Nanobody substitutions against a GAF domain-containing protein

The target is a bacterial GAF domain-containing protein, possibly one domain of a longer chain.

Target sequence: MTVYERDYQAVAMALAEVRGNRHRRMGEVCDVLWRFFRDEGVSWVGFYEKDDEADQMSLVCSRNKPACSPIELRGVCGMCWKKKRSIIVNDVHNLGEHYIACDPKDKSEIVLPMFESDGSCYGVLDLDSHDRNAFYEHDVIELRRLMESTAISWPSSHIPALIY

Its site combines a helical surface (A14, R24, G27, E28, D31, V32, R35, F36), a strand from L59 to R63, and loop residues R19, N64, K65 and A67. The binder is a nanobody of 119 residues.

Starting nanobody: ELQLVESGGGLVQAGGSLTVSCAASGDSVSNYRMGWSRQAPGKERELVAEILRVGFTFYADTVKGRFTISRDNAKNTLYLQMNSLKPEDTAMYYCAATSSYPVDYYEHWGQGTQVTVSG

All structures and binding effects described here are predicted by computation; none is measured in a laboratory. Numbering runs sequentially along each chain and follows no antibody scheme. Each mutant is made from and compared with the baseline, the best design so far. Substitutions are always in the nanobody, whose binding loops are CDR1, CDR2 and CDR3.

Q: What do L to V at position 52 and F to Q at position 58 do in CDR2?

A: The pair is predicted to weaken binding. In the baseline, L52 rests against target D31 and V32, and F58 against target R35 and F36. The mutant cannot be placed reliably, but a shorter side chain and a lost ring plausibly cover this helix less well.

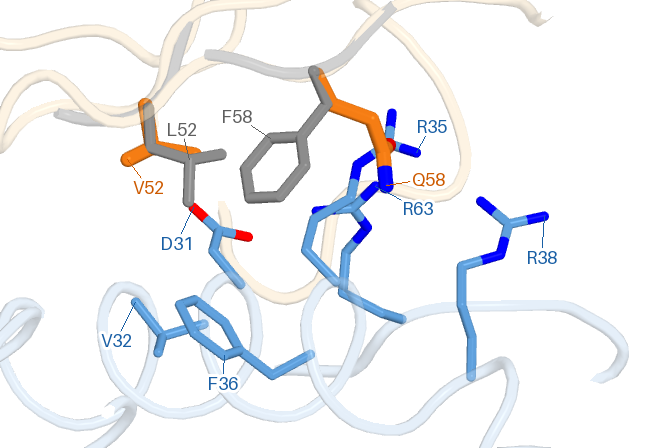
L to V at position 52 and F to Q at position 58, overlaid on the baseline pose near target D31, V32, R35 and F36, with old side chains gray, new ones orange and target residues blue. Dashes in these pictures mark polar contacts in a single prediction; some don't hold up in repeat predictions, and the text doesn't count them.

Q: What about P to W at position 102, in CDR3?

A: This is predicted to be deleterious. P102 lies against L59 and C61 of the target strand. Tryptophan may be too bulky here, though no dependable pose confirms it.

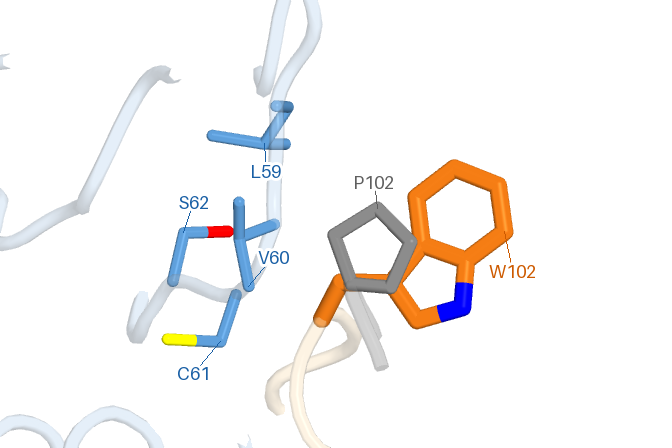
P to W at position 102, beside target L59 to S62.

Q: How does E to W at position 50, in CDR2, fare?

A: The modelled interface deteriorates. E50 forms salt bridges with target R35 and R63. The mutant's placement is uncertain, but an uncharged ring cannot make those bridges, which probably explains the loss.

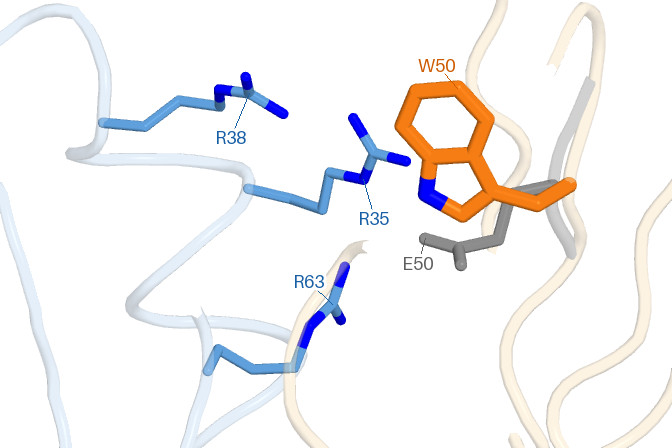
E to W at position 50, overlaid on the baseline pose near target R35, R38 and R63.

Q: What follows from V to Y at position 54 with D to N at position 104?

A: Binding is predicted to weaken. V54 in CDR2 only grazes target A14, E28 and V32, whereas D104 in CDR3 makes a salt bridge to target R63 and a hydrogen bond to the target N64 backbone. Losing that charge is a plausible cause, but the mutant has no clear pose and neither substitution is tested alone.

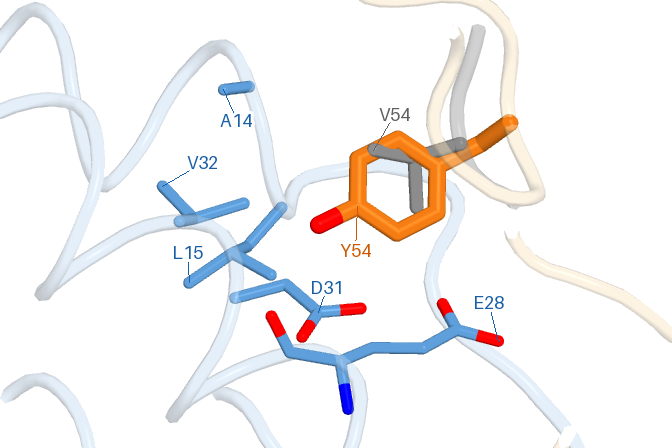
V to Y at position 54, overlaid on the baseline pose near target A14, E28 and V32.

Q: Does Y to F at position 101, in CDR3, matter?

A: It is predicted to be deleterious. Y101 sits against target G27 and C61, and phenylalanine lacks only its hydroxyl. The baseline contacts do not explain the loss, and the new ones are uncertain.

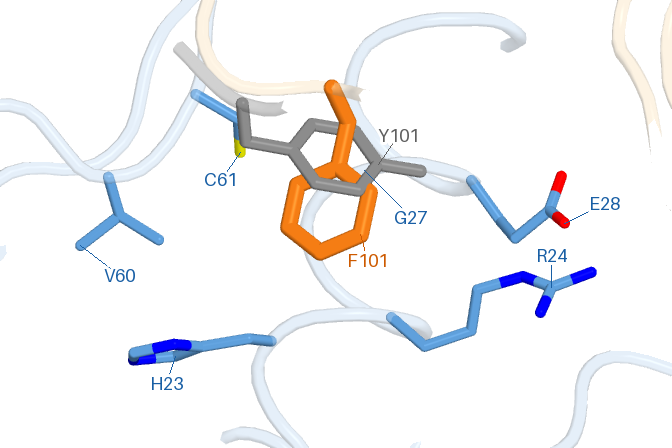
Y to F at position 101, near target R24, G27 and C61.

Q: And Y to D at position 101 with V to I at position 103?

A: The modelled interface deteriorates. The ring against target G27 and C61 gives way to a short acid, while V103, which just brushes target S62, grows larger. A negative charge near target E28 may be unfavorable, but without a reliable pose either substitution could be responsible.

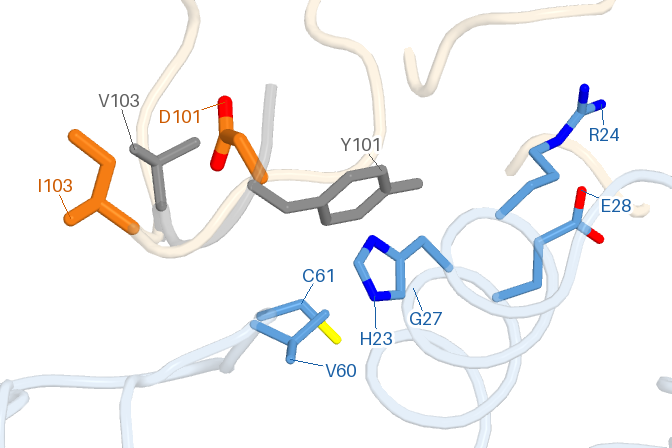
Y to D at position 101 and V to I at position 103, near target G27, E28 and C61.

Q: What does P to I at position 102 do?

A: It is predicted to strengthen binding, and this mutant becomes the baseline. Proline touches target L59 and C61; isoleucine meets L59 and V60, a suitably hydrophobic pair. Nanobody Y101 gains a backbone-to-backbone hydrogen bond with target S62, and D104 trades packing against target R63 for K65 while keeping its salt bridge. Removing the proline ring may let CDR3 settle differently along the strand.

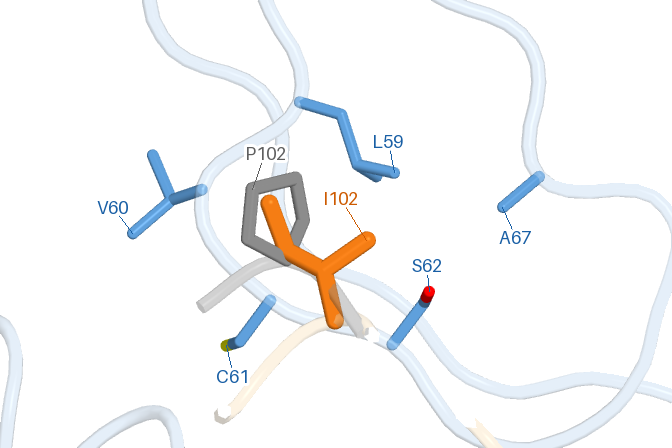
P to I at position 102, beside target L59 to S62.

Q: How do Y to Q at position 101 and D to E at position 104 fare?

A: Together they are predicted to be neutral, so the baseline stays. Q101 keeps the contacts with target G27, C61 and S62, loses one with R24, and hydrogen bonds to the target H23 backbone. E104 preserves the salt bridge to target R63 and the bond to N64. Retaining these interactions probably makes the pair tolerable.

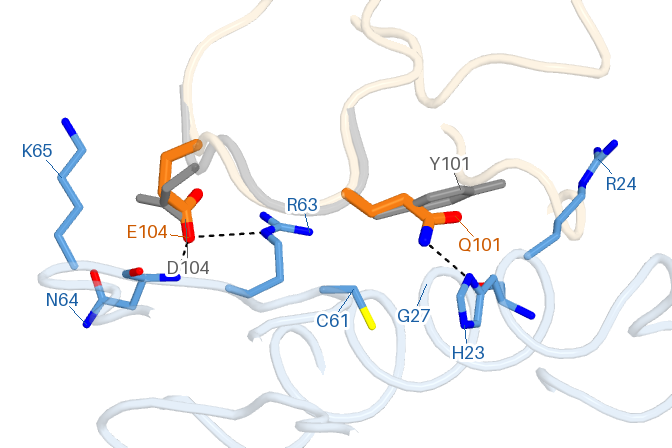
Y to Q at position 101 and D to E at position 104, near target H23, C61, R63 and N64.

Q: What happens with S to T at position 28 and I to P at position 102?

A: The combination is predicted to be deleterious. S28 in CDR1 has no lasting contact with the target, while I102 lies against target L59 and V60. The new contacts are uncertain, but undoing the earlier gain at 102 seems the likelier cause.

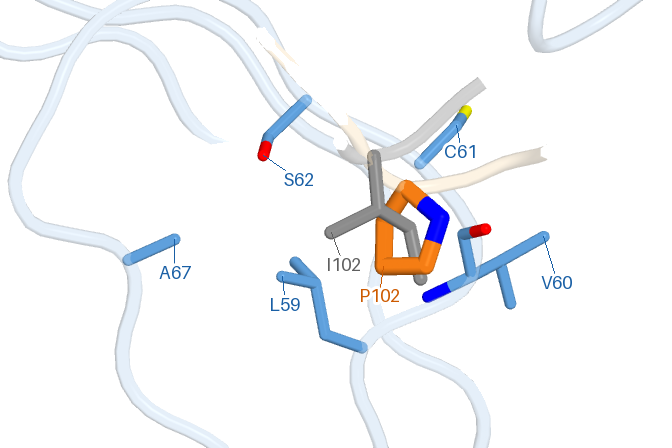
I to P at position 102, beside target L59 to S62.

Q: What about R to K at position 33 with D to L at position 104?

A: Binding is predicted to weaken greatly. R33 in CDR1 forms a salt bridge with target D31, as D104 does with target R63. Lysine keeps the charge with a different reach, while leucine removes it. Both bridges may suffer, although no trustworthy pose shows this.

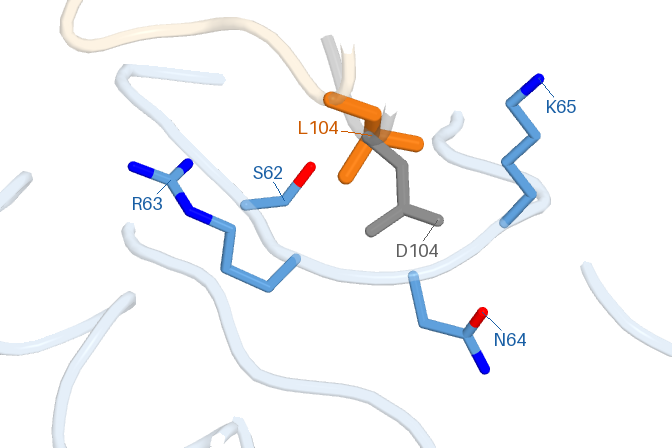
D to L at position 104, beside target S62 to K65.

Q: What is the effect of I to T at position 102?

A: It is predicted to be neutral and is not carried forward. T102 touches target L59 and C61 in place of L59 and V60. Threonine branches close to the backbone, as isoleucine does, so shape may matter more here than strong hydrophobicity.

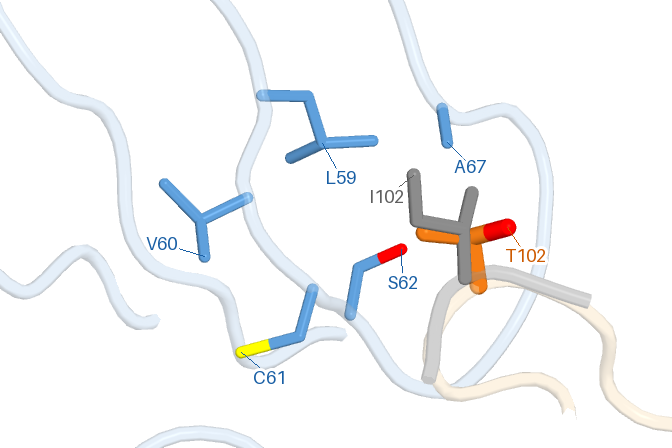
I to T at position 102, beside target L59 to S62.

Q: How does E to Y at position 50 fare?

A: The modelled interface deteriorates sharply. Tyrosine can hydrogen bond but cannot replace the salt bridges to target R35 and R63. Its placement is unresolved, yet the tryptophan result points the same way: this position seems to need an acid, to exclude large rings, or both.

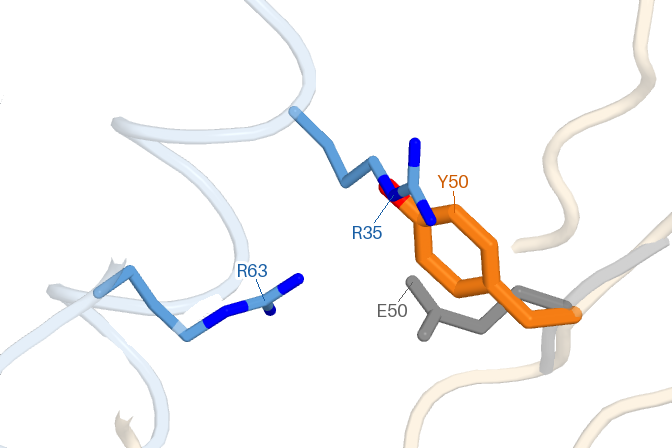
E to Y at position 50, overlaid on the baseline pose near target R35 and R63.

Q: What do I to P at position 102 and Y to F at position 106 do?

A: They are predicted to be strongly deleterious. The isoleucine against target L59 and V60 is lost, while Y106 in CDR3 has no consistent target contact to lose. No convincing pose emerges, and the old contacts leave the size of the drop unexplained.

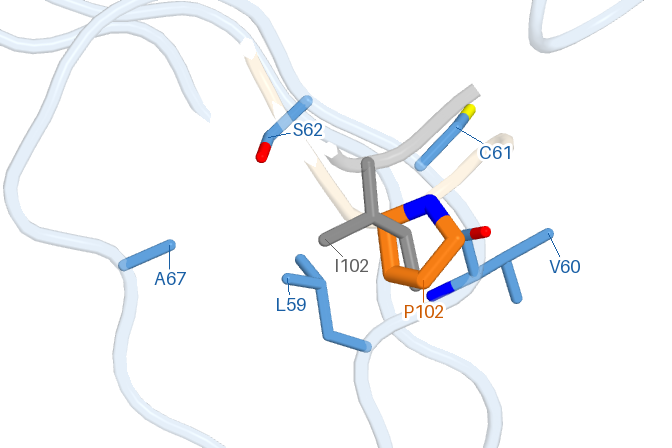
I to P at position 102, near target L59, V60 and A67.

Q: And V to M at position 54 with F to E at position 58?

A: This pair is predicted to weaken binding greatly. In this baseline V54 touches target E28, and F58 covers target R35 and F36. Glutamate could in principle pair with that arginine, so the result suggests the ring is more useful. The pose is uncertain, however, and methionine may contribute.

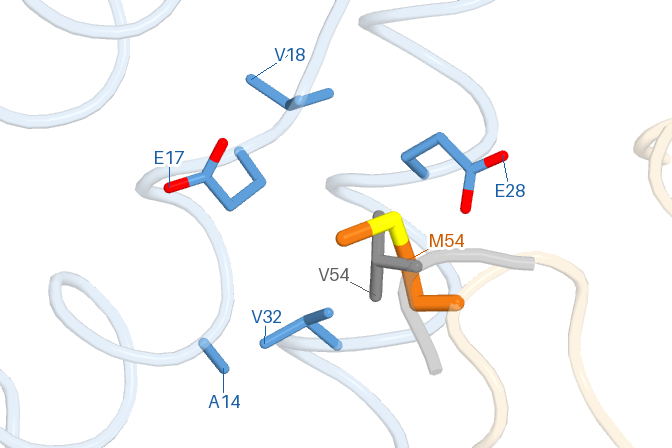
V to M at position 54, near target A14, E28 and V32.

Q: What follows from F to I at position 58 with Y to N at position 101?

A: The modelled interface deteriorates. The mutant, which cannot be positioned with confidence, gives up rings facing target R35 and F36 and target R24, G27 and C61. Isoleucine is hydrophobic but lacks a flat aromatic face to lay against arginine, which may be part of the cost.

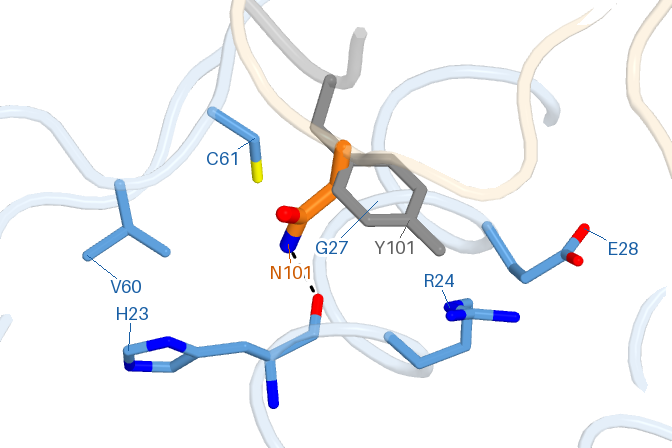
Y to N at position 101, near target R24, G27 and C61.

Q: What about S to D at position 30 with Y to N at position 101?

A: The pair is predicted to be beneficial, and both join I102 in the baseline. In CDR1, S30 only skims target R24, whereas D30 makes a salt bridge to target R19 and a backbone hydrogen bond to R24. N101 loses packing against target R24 and G27, keeps the C61 and S62 contacts, and hydrogen bonds to the target H23 backbone.

Nanobody N31 also gains a hydrogen bond to target R24, and nanobody R53 one to the target G27 backbone, though it now nears the like charge of R24. The new salt bridge is an appealing explanation, but neither substitution is isolated.

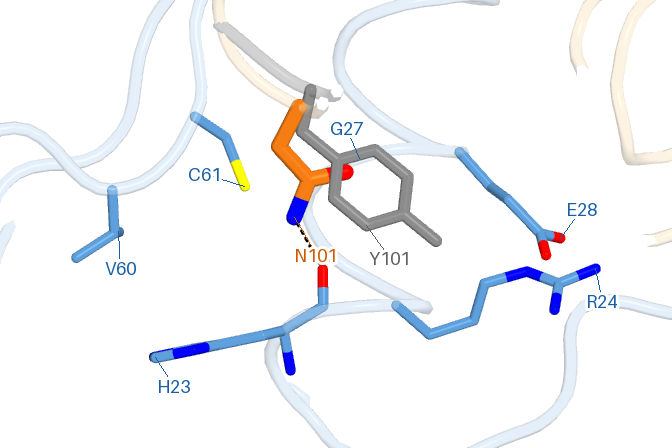
Y to N at position 101, near target H23, G27 and C61.

Q: How do R to I at position 53 and N to D at position 101 fare?

A: They are predicted to be highly deleterious. R53 in CDR2 lies against target G27 and E28 and forms a salt bridge with D31, which isoleucine cannot do. Aspartate lacks the amide donor that probably links N101 to the target H23 backbone. No firm pose is available, but both changes make the nanobody more negative near the helix's acids.

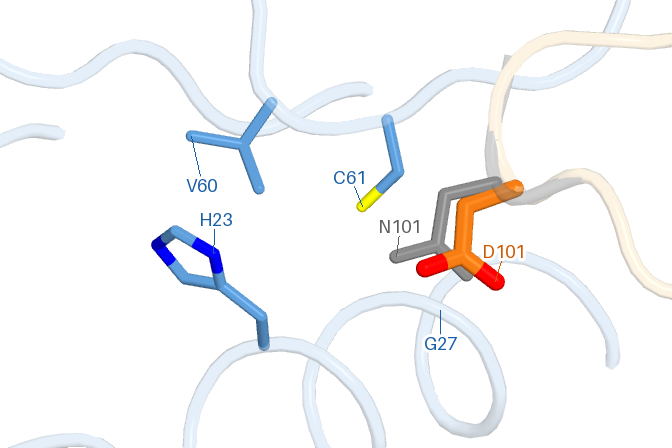
N to D at position 101, near target H23, G27, V60 and C61.

Q: What happens with I to P at position 102 and Y to D at position 105?

A: The modelled interface improves greatly, and this mutant becomes the baseline. Y105 in CDR3 has no stable target contact, but D105 forms a salt bridge with target K65. P102 touches target L59 where isoleucine touches V60, and its backbone hydrogen bonds to target S62. Nanobody E50 regains its bridge to target R63, while R53 loses its contacts with target G27, and N101 its bond to target H23.

Since the other returns to proline are predicted to weaken binding, D105 plausibly drives the gain. That remains an inference, because the baseline also differs at positions 30 and 101.

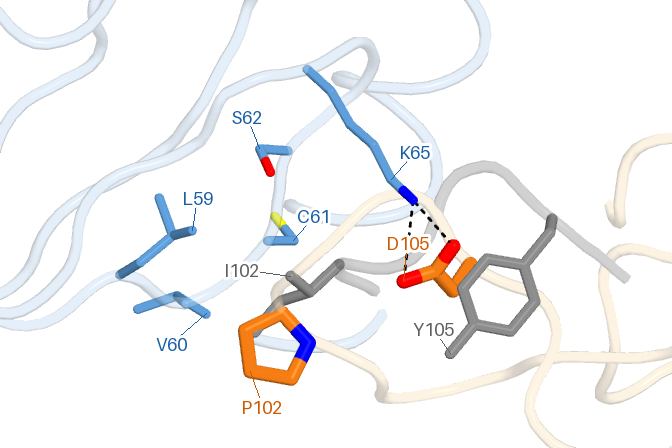
I to P at position 102 and Y to D at position 105, near target L59, S62 and K65.

This mutant is the best design overall and is predicted to bind far better than the start. It carries S to D at position 30, Y to N at position 101 and Y to D at position 105, with the original proline at 102.

Final nanobody: ELQLVESGGGLVQAGGSLTVSCAASGDSVDNYRMGWSRQAPGKERELVAEILRVGFTFYADTVKGRFTISRDNAKNTLYLQMNSLKPEDTAMYYCAATSSNPVDDYEHWGQGTQVTVSG

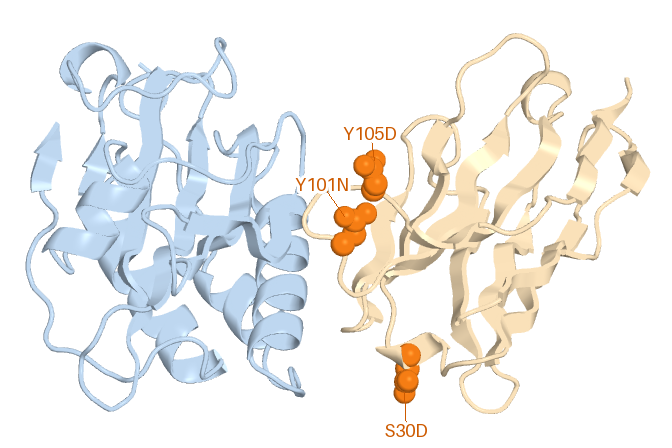
The final complex, with the target pale blue, the nanobody pale orange and side chains that differ from the start as orange spheres.

The predictions favor a binder that complements this site's charges. Acids at nanobody positions 30, 50, 104 and 105 meet target R19, R35, R63 and K65, while arginines at 33 and 53 pair with target D31. Hydrophobic L52 and aromatic F56 and F58 cover the target helix around V32, R35 and F36. Along the strand, the models favor backbone hydrogen bonds to target S62 and a modest side chain at 102, with the choice of proline, isoleucine or threonine depending on the surrounding sequence. Position 101 accommodates tyrosine or, in suitable combinations, an uncharged amide.

The predictions disfavor large rings at 50, tryptophan at 102 and phenylalanine at 101. With less certainty, since the evidence comes from paired substitutions, they also disfavor aspartate at 101, shortening L52, losing the ring at 58 and removing the charge at 53 or 104.